# Tuning a minibinder against bacteriophage Mu Gp36

This site on bacteriophage Mu Gp36 poses a mixed chemical problem. Its mostly helical surface sets aromatic and aliphatic side chains among charged and polar ones, so a binder has to cover greasy patches without burying polar groups that then lack a partner.

Target sequence: MAFITNNSTVLSFAEYQDVLDADQRLFEANEGLTDDVIETVLIRSTERILSQIKHSDWWRDLYIKTTVNPVLRNRSDVPDVDATRIVSRPHDFTDLCVFYAMYFYILPKIADFSKEDNAERAKIGYYQGKYQNLFDELINAGDWYDVSGNGTITGDEKYPGNYMLKRVR

Starting 72-residue minibinder: SDEWEEVTLEEAIEIISEDIGESEEMIREDIEFIGPDKPMNFPLLGSPKVRVIIYKESEEDGEIRYRIRRVN

Predicted complex (target, then binder):
Amino acid sequence: MAFITNNSTVLSFAEYQDVLDADQRLFEANEGLTDDVIETVLIRSTERILSQIKHSDWWRDLYIKTTVNPVLRNRSDVPDVDATRIVSRPHDFTDLCVFYAMYFYILPKIADFSKEDNAERAKIGYYQGKYQNLFDELINAGDWYDVSGNGTITGDEKYPGNYMLKRVR
Amino acid sequence: SDEWEEVTLEEAIEIISEDIGESEEMIREDIEFIGPDKPMNFPLLGSPKVRVIIYKESEEDGEIRYRIRRVN
């Protein structure tokens, strides 16, 4: 498992080194980006990604298709995403976490918005775009969630993204 | 749509929490982490698309203004 866990609970899709590998120069000039700060940001980013997946049309459709007599009276009726059932594409989820952490938390915190040519400021859009593209790619593929809990993705467990399929011609 | 709206901190938290489906406490913590004069690009509930942009604006007179704009 490439994810960071505590007592079989996934805490984070990424670790500090993954952020360093994405942008090593960022840390040479920014002493406020300690290991503890980055690790906290990655945990929050993971929680946010899981929440975004949970609230997606894709997850709701998966719940409806795979649950006997599904209940949809309120938000709590849709189950939480079980990150331990993400059994394919672990590097994609690590990248997704790094991209979110960079665009939403890290770069805004350290960027100098008084300078139009500030490097950190310019990177926010780059990582936002990477996050959006990768998130959409994962939903469109729909080949990474172990619905049955048997540790593998069988052919009948692939559920391609439903928001790209809303058109009927 | 592309207009900035001036809001109080509490108004911003309520708007963002409702738009992205996160608790007001979590939104407040995010705003406090980033700090003043920084834009925050919140995604739409259940989607990676940025929906709401907010920032704290610090002026030289020391007053903090909060501005919010929705992105189509």

All structures and outcomes here come from prediction rather than measurement. Each round changes the binder and compares the result with the working design, meaning the best one so far.

## Round 1: D30→M

The predicted verdict on the D30→M variant is a severely impaired binder. In the binder's second helix, D30 forms a salt bridge with target R44, hydrogen-bonds to target Y105, and rests against that ring and neighbouring F104. With methionine, the model finds no reliable binding arrangement, probably because a hydrophobic chain cannot replace the carboxylate's polar bonds. D30 stays.

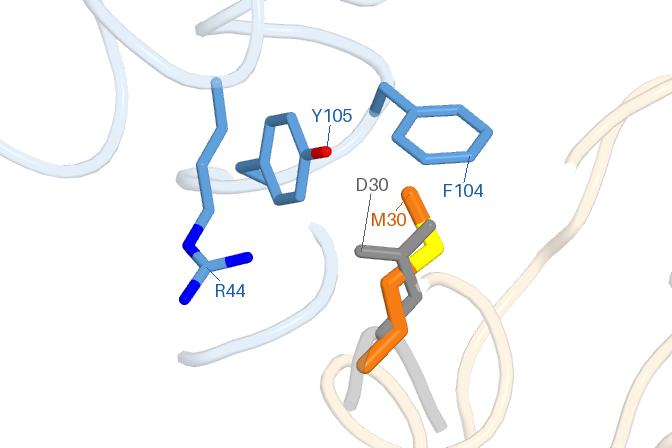
D30→M with the old side chain in gray, the new one in orange, and target R44, F104 and Y105 in blue. Each close-up shows one of several predicted models, with close polar atoms joined by dashes; the text goes by what most predictions agree on, which may be fewer bonds.

## Round 2: P43→L and K49→Y

If P43→L and K49→Y are tested together, they should come out ahead of the working design. In the binder's first strand, P43 lies against target Q52 and Y100. Leucine instead reaches target Y103, Q128 and Q132 and makes a backbone hydrogen bond to Q52. Nearby, binder L44 and L45 pick up packing while P48 loses it.

Binder position 49 only grazes target Q132 either way. Leucine, with its longer reach and freer backbone, looks the likelier contributor, but the changes are not separated. Both carry forward.

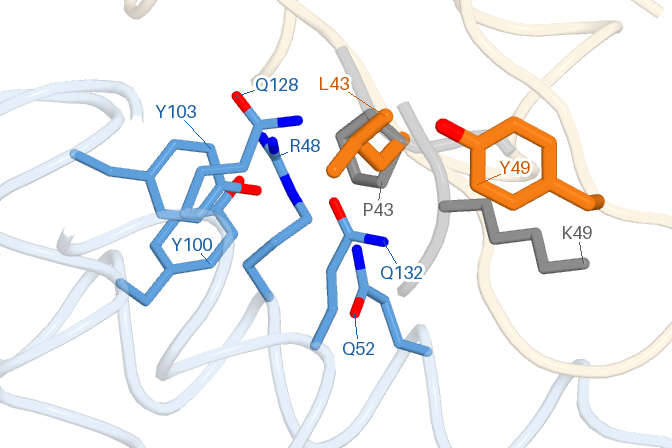
P43→L and K49→Y with target R48, Q52, Y100, Y103, Q128 and Q132.

## Round 3: P39→E and S47→G

Carrying P39→E and S47→G, the binder is predicted to be stronger than the working design. On the first strand, E39 keeps proline's contact with target F113 and adds a salt bridge to target R121. In the following loop, G47 gives up serine's hydrogen bond to target D57, but binder G46 now bonds to D57 backbone to backbone. The charge pair, a more pliable loop, or both may account for the gain. Both changes are kept.

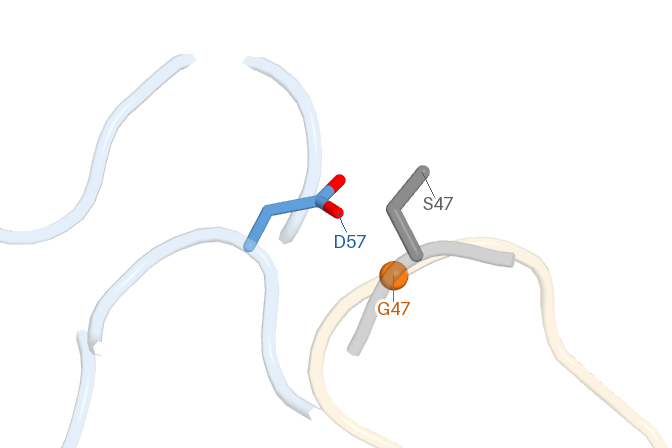
S47→G beside target D57.

## Round 4: I27→V and E39→L

Swap in I27→V and E39→L, and predicted binding ends up much weaker. Shortening I27 in the second helix removes a glancing contact with target R48. L39 cannot pair with target R121 and also loses its hold on F113. Binder G21, E22 and I34 shed contacts too. The missing salt bridge is a plausible cause, though valine may share the blame. Neither change is kept.

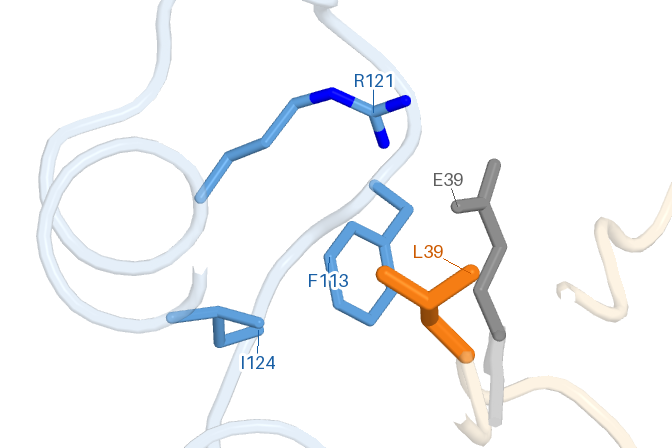
E39→L with target F113, R121 and I124.

## Round 5: I27→Q

For I27→Q, the computed verdict is a badly impaired binder. Glutamine hydrogen-bonds to target R48, which isoleucine hardly reaches, and the first strand gains some contacts. However, binder E22 loses its salt bridge and packing with R48, and binder G21 loses its bond to target H55. The new bond seems a poor trade, and isoleucine may also support the binder's own fold. I27 remains.

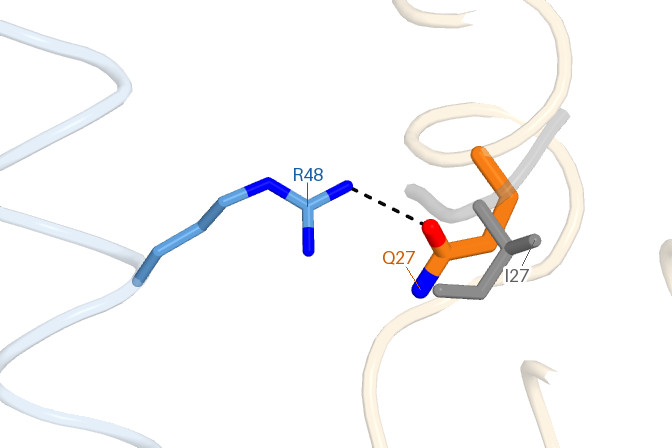
I27→Q beside target R48.

## Round 6: G47→N

Put to the test, G47→N should come out behind the working design. Either loop residue only brushes target D57, but with asparagine the backbone bond from binder G46 to D57 disappears, as does the salt bridge from binder E29 to target R44. The G46 bond is also absent with serine at 47, suggesting that glycine permits the loop shape it needs. G47 is retained.

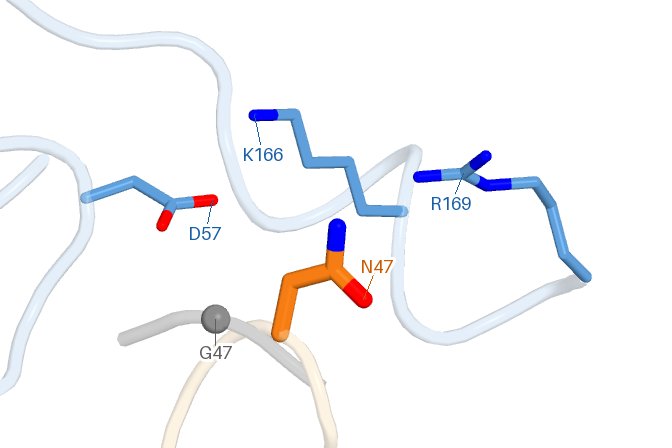
G47→N with target D57, K166 and R169.

## Round 7: M40→V and L44→N

With M40→V and L44→N, the binder is expected to be weaker than the working design. Both sit in the first strand, where V40 still meets target F104 and N44 loses leucine's light touch on target H55. Further off, the salt bridges from binder E22 to target R48 and binder E29 to target R44 give way to one between E29 and R48. That rearrangement may be the cost, but it cannot be assigned to either change. Both are dropped.

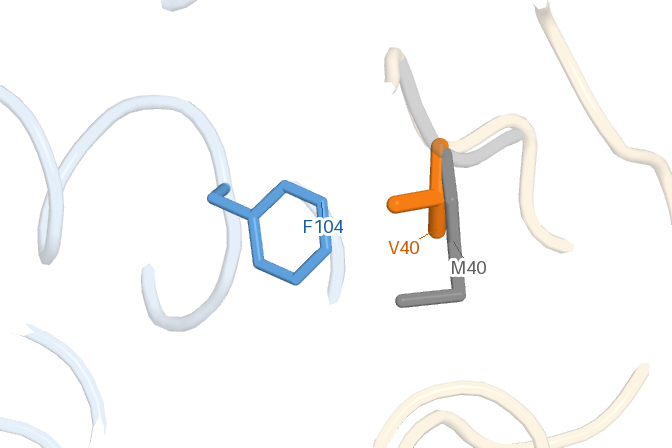
M40→V beside target F104.

## Round 8: K38→R

The K38→R variant gets a predicted verdict of improved binder. Lysine, early in the first strand, hydrogen-bonds to the backbone of target K109 and A111 and leans on F113. Arginine bonds to the backbone of target P108 and A111 and lies against both A111 and F113. Its broad, flat guanidinium group probably suits this stretch by combining hydrogen bonding with extra packing. R38 joins the working design.

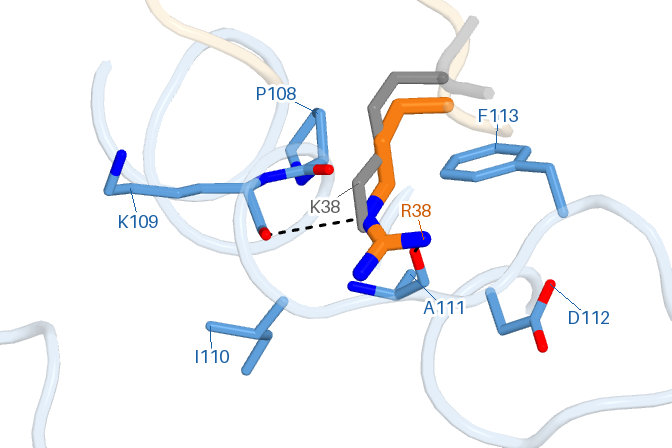
K38→R with target residues P108 through F113.

## Round 9: L43→M

If L43→M is tested, it should finish about level with the working design. Methionine keeps the backbone bond to target Q52 and the packing against target Y103, Q128 and Q132, so either aliphatic chain seems to fill the space. An added hydrogen bond from binder N41 to target Q128 brings no clear benefit. L43 stays.

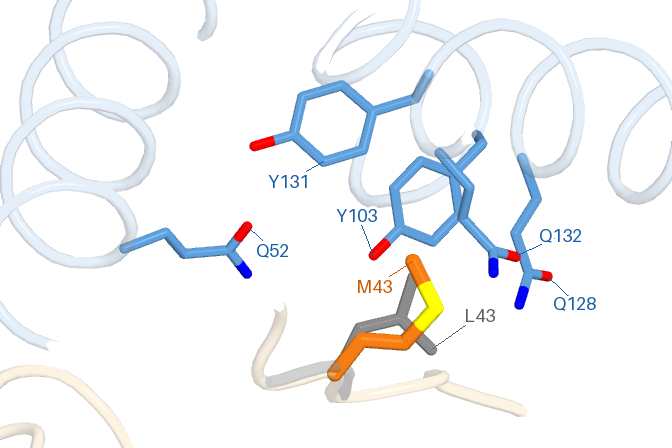
L43→M with target Q52, Y103, Q128, Y131 and Q132.

## Round 10: N41→I and G46→R

Carrying N41→I and G46→R, the binder is modelled as far weaker than the working design. Strand position 41 stays marginal to the interface. R46 loses glycine's backbone bond to target D57 and merely skims target H55, while binder R38 and L43 lose some packing. A large side chain may disturb the loop, though an effect of I41 cannot be excluded. Neither carries forward.

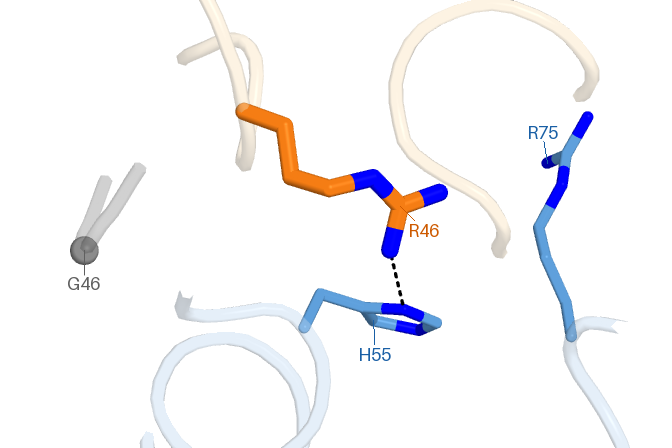
G46→R with target H55 and R75, the old binder overlaid on the new pose.

## Round 11: F33→V

Swap in F33→V and the binder ends up much weaker in the prediction. From the second helix, F33 spans target V37, V41, Y105 and K109, and its backbone hydrogen-bonds to K109. Valine manages only a faint contact with target R44, and binder E22 loses its salt bridge as well. Valine is probably too small to cover this largely hydrophobic patch. F33 is kept.

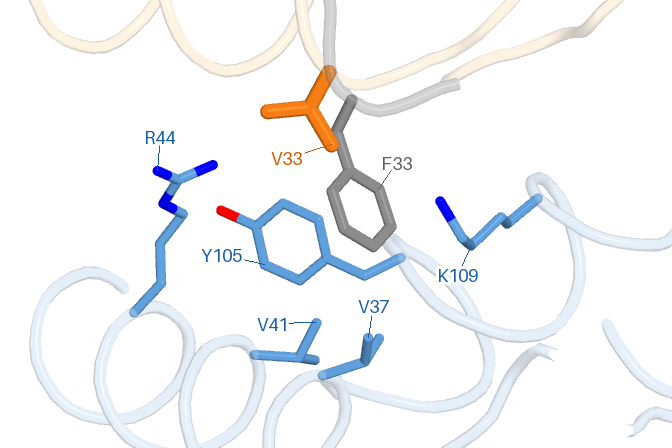
F33→V with target V37, V41, R44, Y105 and K109.

## Round 12: F42→K and L43→Y

The modelled verdict on F42→K with L43→Y is a severely impaired binder. In the working design, these strand neighbours cover adjacent target rings, F42 on F104 and L43 on Y103. The variant cannot be docked with confidence. Lysine may put a charge where a hydrophobe belongs, or tyrosine may crowd a space that accepts leucine and methionine. Both are discarded.

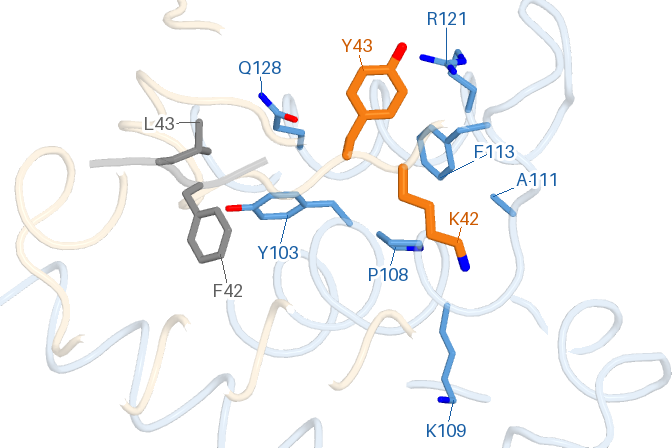
F42→K and L43→Y overlaid on the earlier design's pose, with target residues including Y103, F113, R121 and Q128.

## Round 13: F33→L and F42→V

Tested together, F33→L and F42→V should fall far behind the working design. They remove the binder rings that meet target Y105 and F104 respectively, and no dependable complex emerges. Staying hydrophobic appears insufficient at one or both positions, perhaps because size and flatness matter too. Both phenylalanines remain.

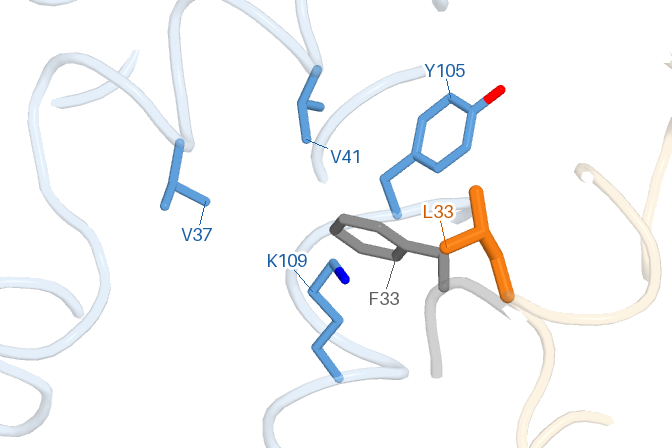
F33→L with target V37, V41, Y105 and K109.

## Round 14: G46→L and Y55→L

With G46→L and Y55→L, the binder is expected to be far weaker than the working design. G46 supplies the backbone bond to target D57, whereas Y55, in the binder's second strand, scarcely meets target F113. The variant's placement is uncertain. The result fits a need for glycine at 46, but losing Y55 could also unsettle the fold. Neither change is adopted.

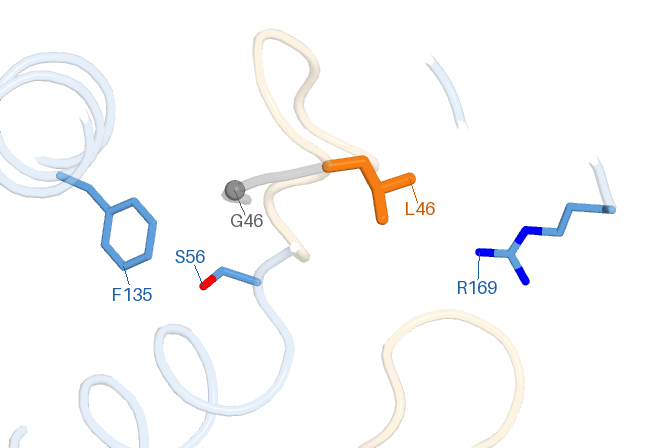
G46→L overlaid on the earlier design's pose, with target S56, F135 and R169.

## Round 15: R38→P and Y49→D

Bring in R38→P and Y49→D, and computed binding ends up far weaker. Binder Y49 only grazes target Q128 and Q132, while R38 donates hydrogen bonds to target P108 and A111. Proline cannot make those bonds and may distort the strand. With two changes and no trustworthy pose, that explanation is tentative. The working design stands.

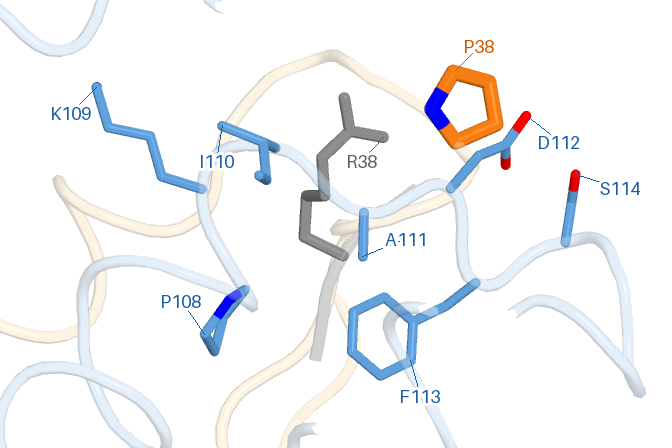
R38→P overlaid on the earlier design's pose, with target residues P108 through S114.

## Round 16: E18→R

For E18→R, the predicted verdict is a roughly equivalent binder. E18, in the first helix, makes only a fringe contact with target R75, and arginine finds no lasting partner. The position is probably too peripheral for charge reversal to matter. E18 stays.

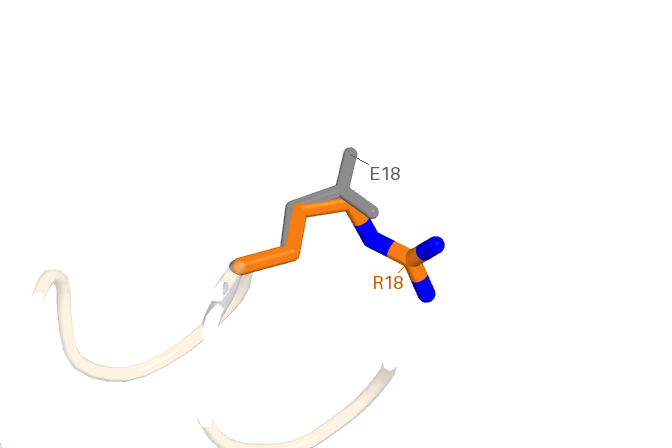
E18→R, with no target residue near enough to draw.

## Round 17: F33→I

If F33→I is tested, it should trail the working design. Isoleucine keeps contact with target Y105 and adds R44, but gives up the ring's contacts with target V37, V41 and K109. The setback is milder than with valine, consistent with a somewhat larger side chain recovering part of the packing. F33 is retained.

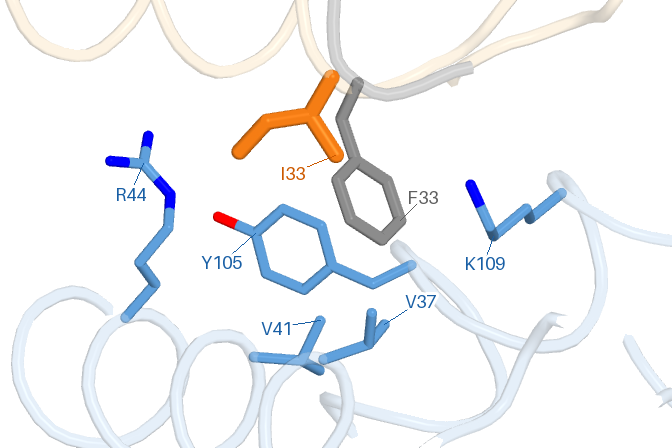
F33→I with target V37, V41, R44, Y105 and K109.

## Round 18: G21→Y and I34→W

Carrying G21→Y and I34→W, the binder is predicted to be much weaker than the working design. Both changes enlarge loop residues. Y21 lies against target H55 and R75, its backbone bond moving from H55 to target S51. W34 meets target K109 instead of P108, and binder L43 loses target Y103. The added bulk may shift the binder, but the contacts alone do not explain so large a drop. Neither is kept.

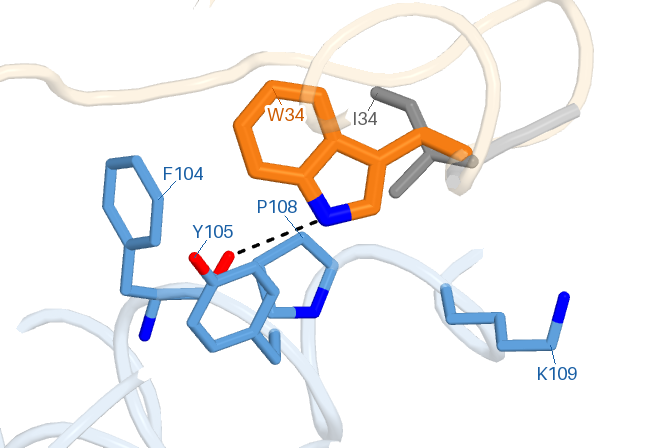
I34→W with target F104, Y105, P108 and K109.

## What this target wants from a binder

The best design overall comes from round 8 and carries K38→R, P39→E, P43→L, S47→G and K49→Y. It has a confidently modelled interface and is predicted to bind far better than the start.

Final sequence: SDEWEEVTLEEAIEIISEDIGESEEMIREDIEFIGPDREMNFLLLGGPYVRVIIYKESEEDGEIRYRIRRVN

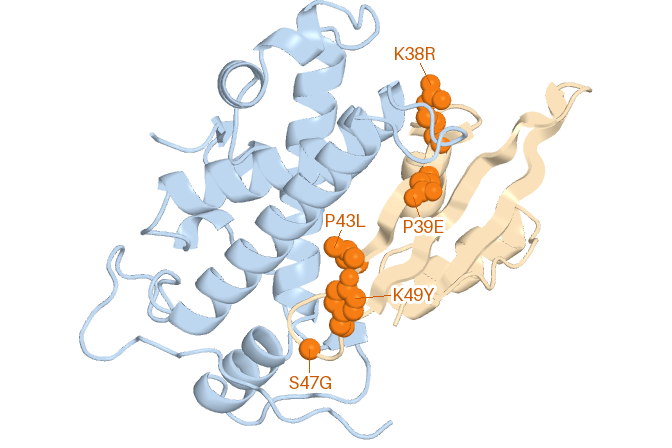
The whole final complex, with the target pale blue, the binder pale orange, and side chains that differ from the start as orange spheres.

The predictions favor acidic binder residues at 22, 29 and 30 facing target R44 and R48, with D30 also bonding to target Y105. Beside them, they favor phenylalanine at 33 across target V37, V41, Y105 and K109.

Along the binder's first strand, the preferred pattern is arginine at 38 for the target backbone, glutamate at 39 for target R121, hydrophobic M40 and F42 on target F104, and leucine or methionine at 43. In the following loop, L45 covers target Y131 and F135, while glycines at 46 and 47 appear to allow backbone pairing with target D57. The preferences at 39, 40, 42 and 46 rest on paired changes, and L45 is never varied, so these are less certain.

The predictions argue against replacing the acid at 30 with a hydrophobe, shrinking the ring at 33, putting glutamine at 27, or adding bulk to the interface loops. They also caution against any new contact that comes at the expense of existing salt bridges and backbone bonds.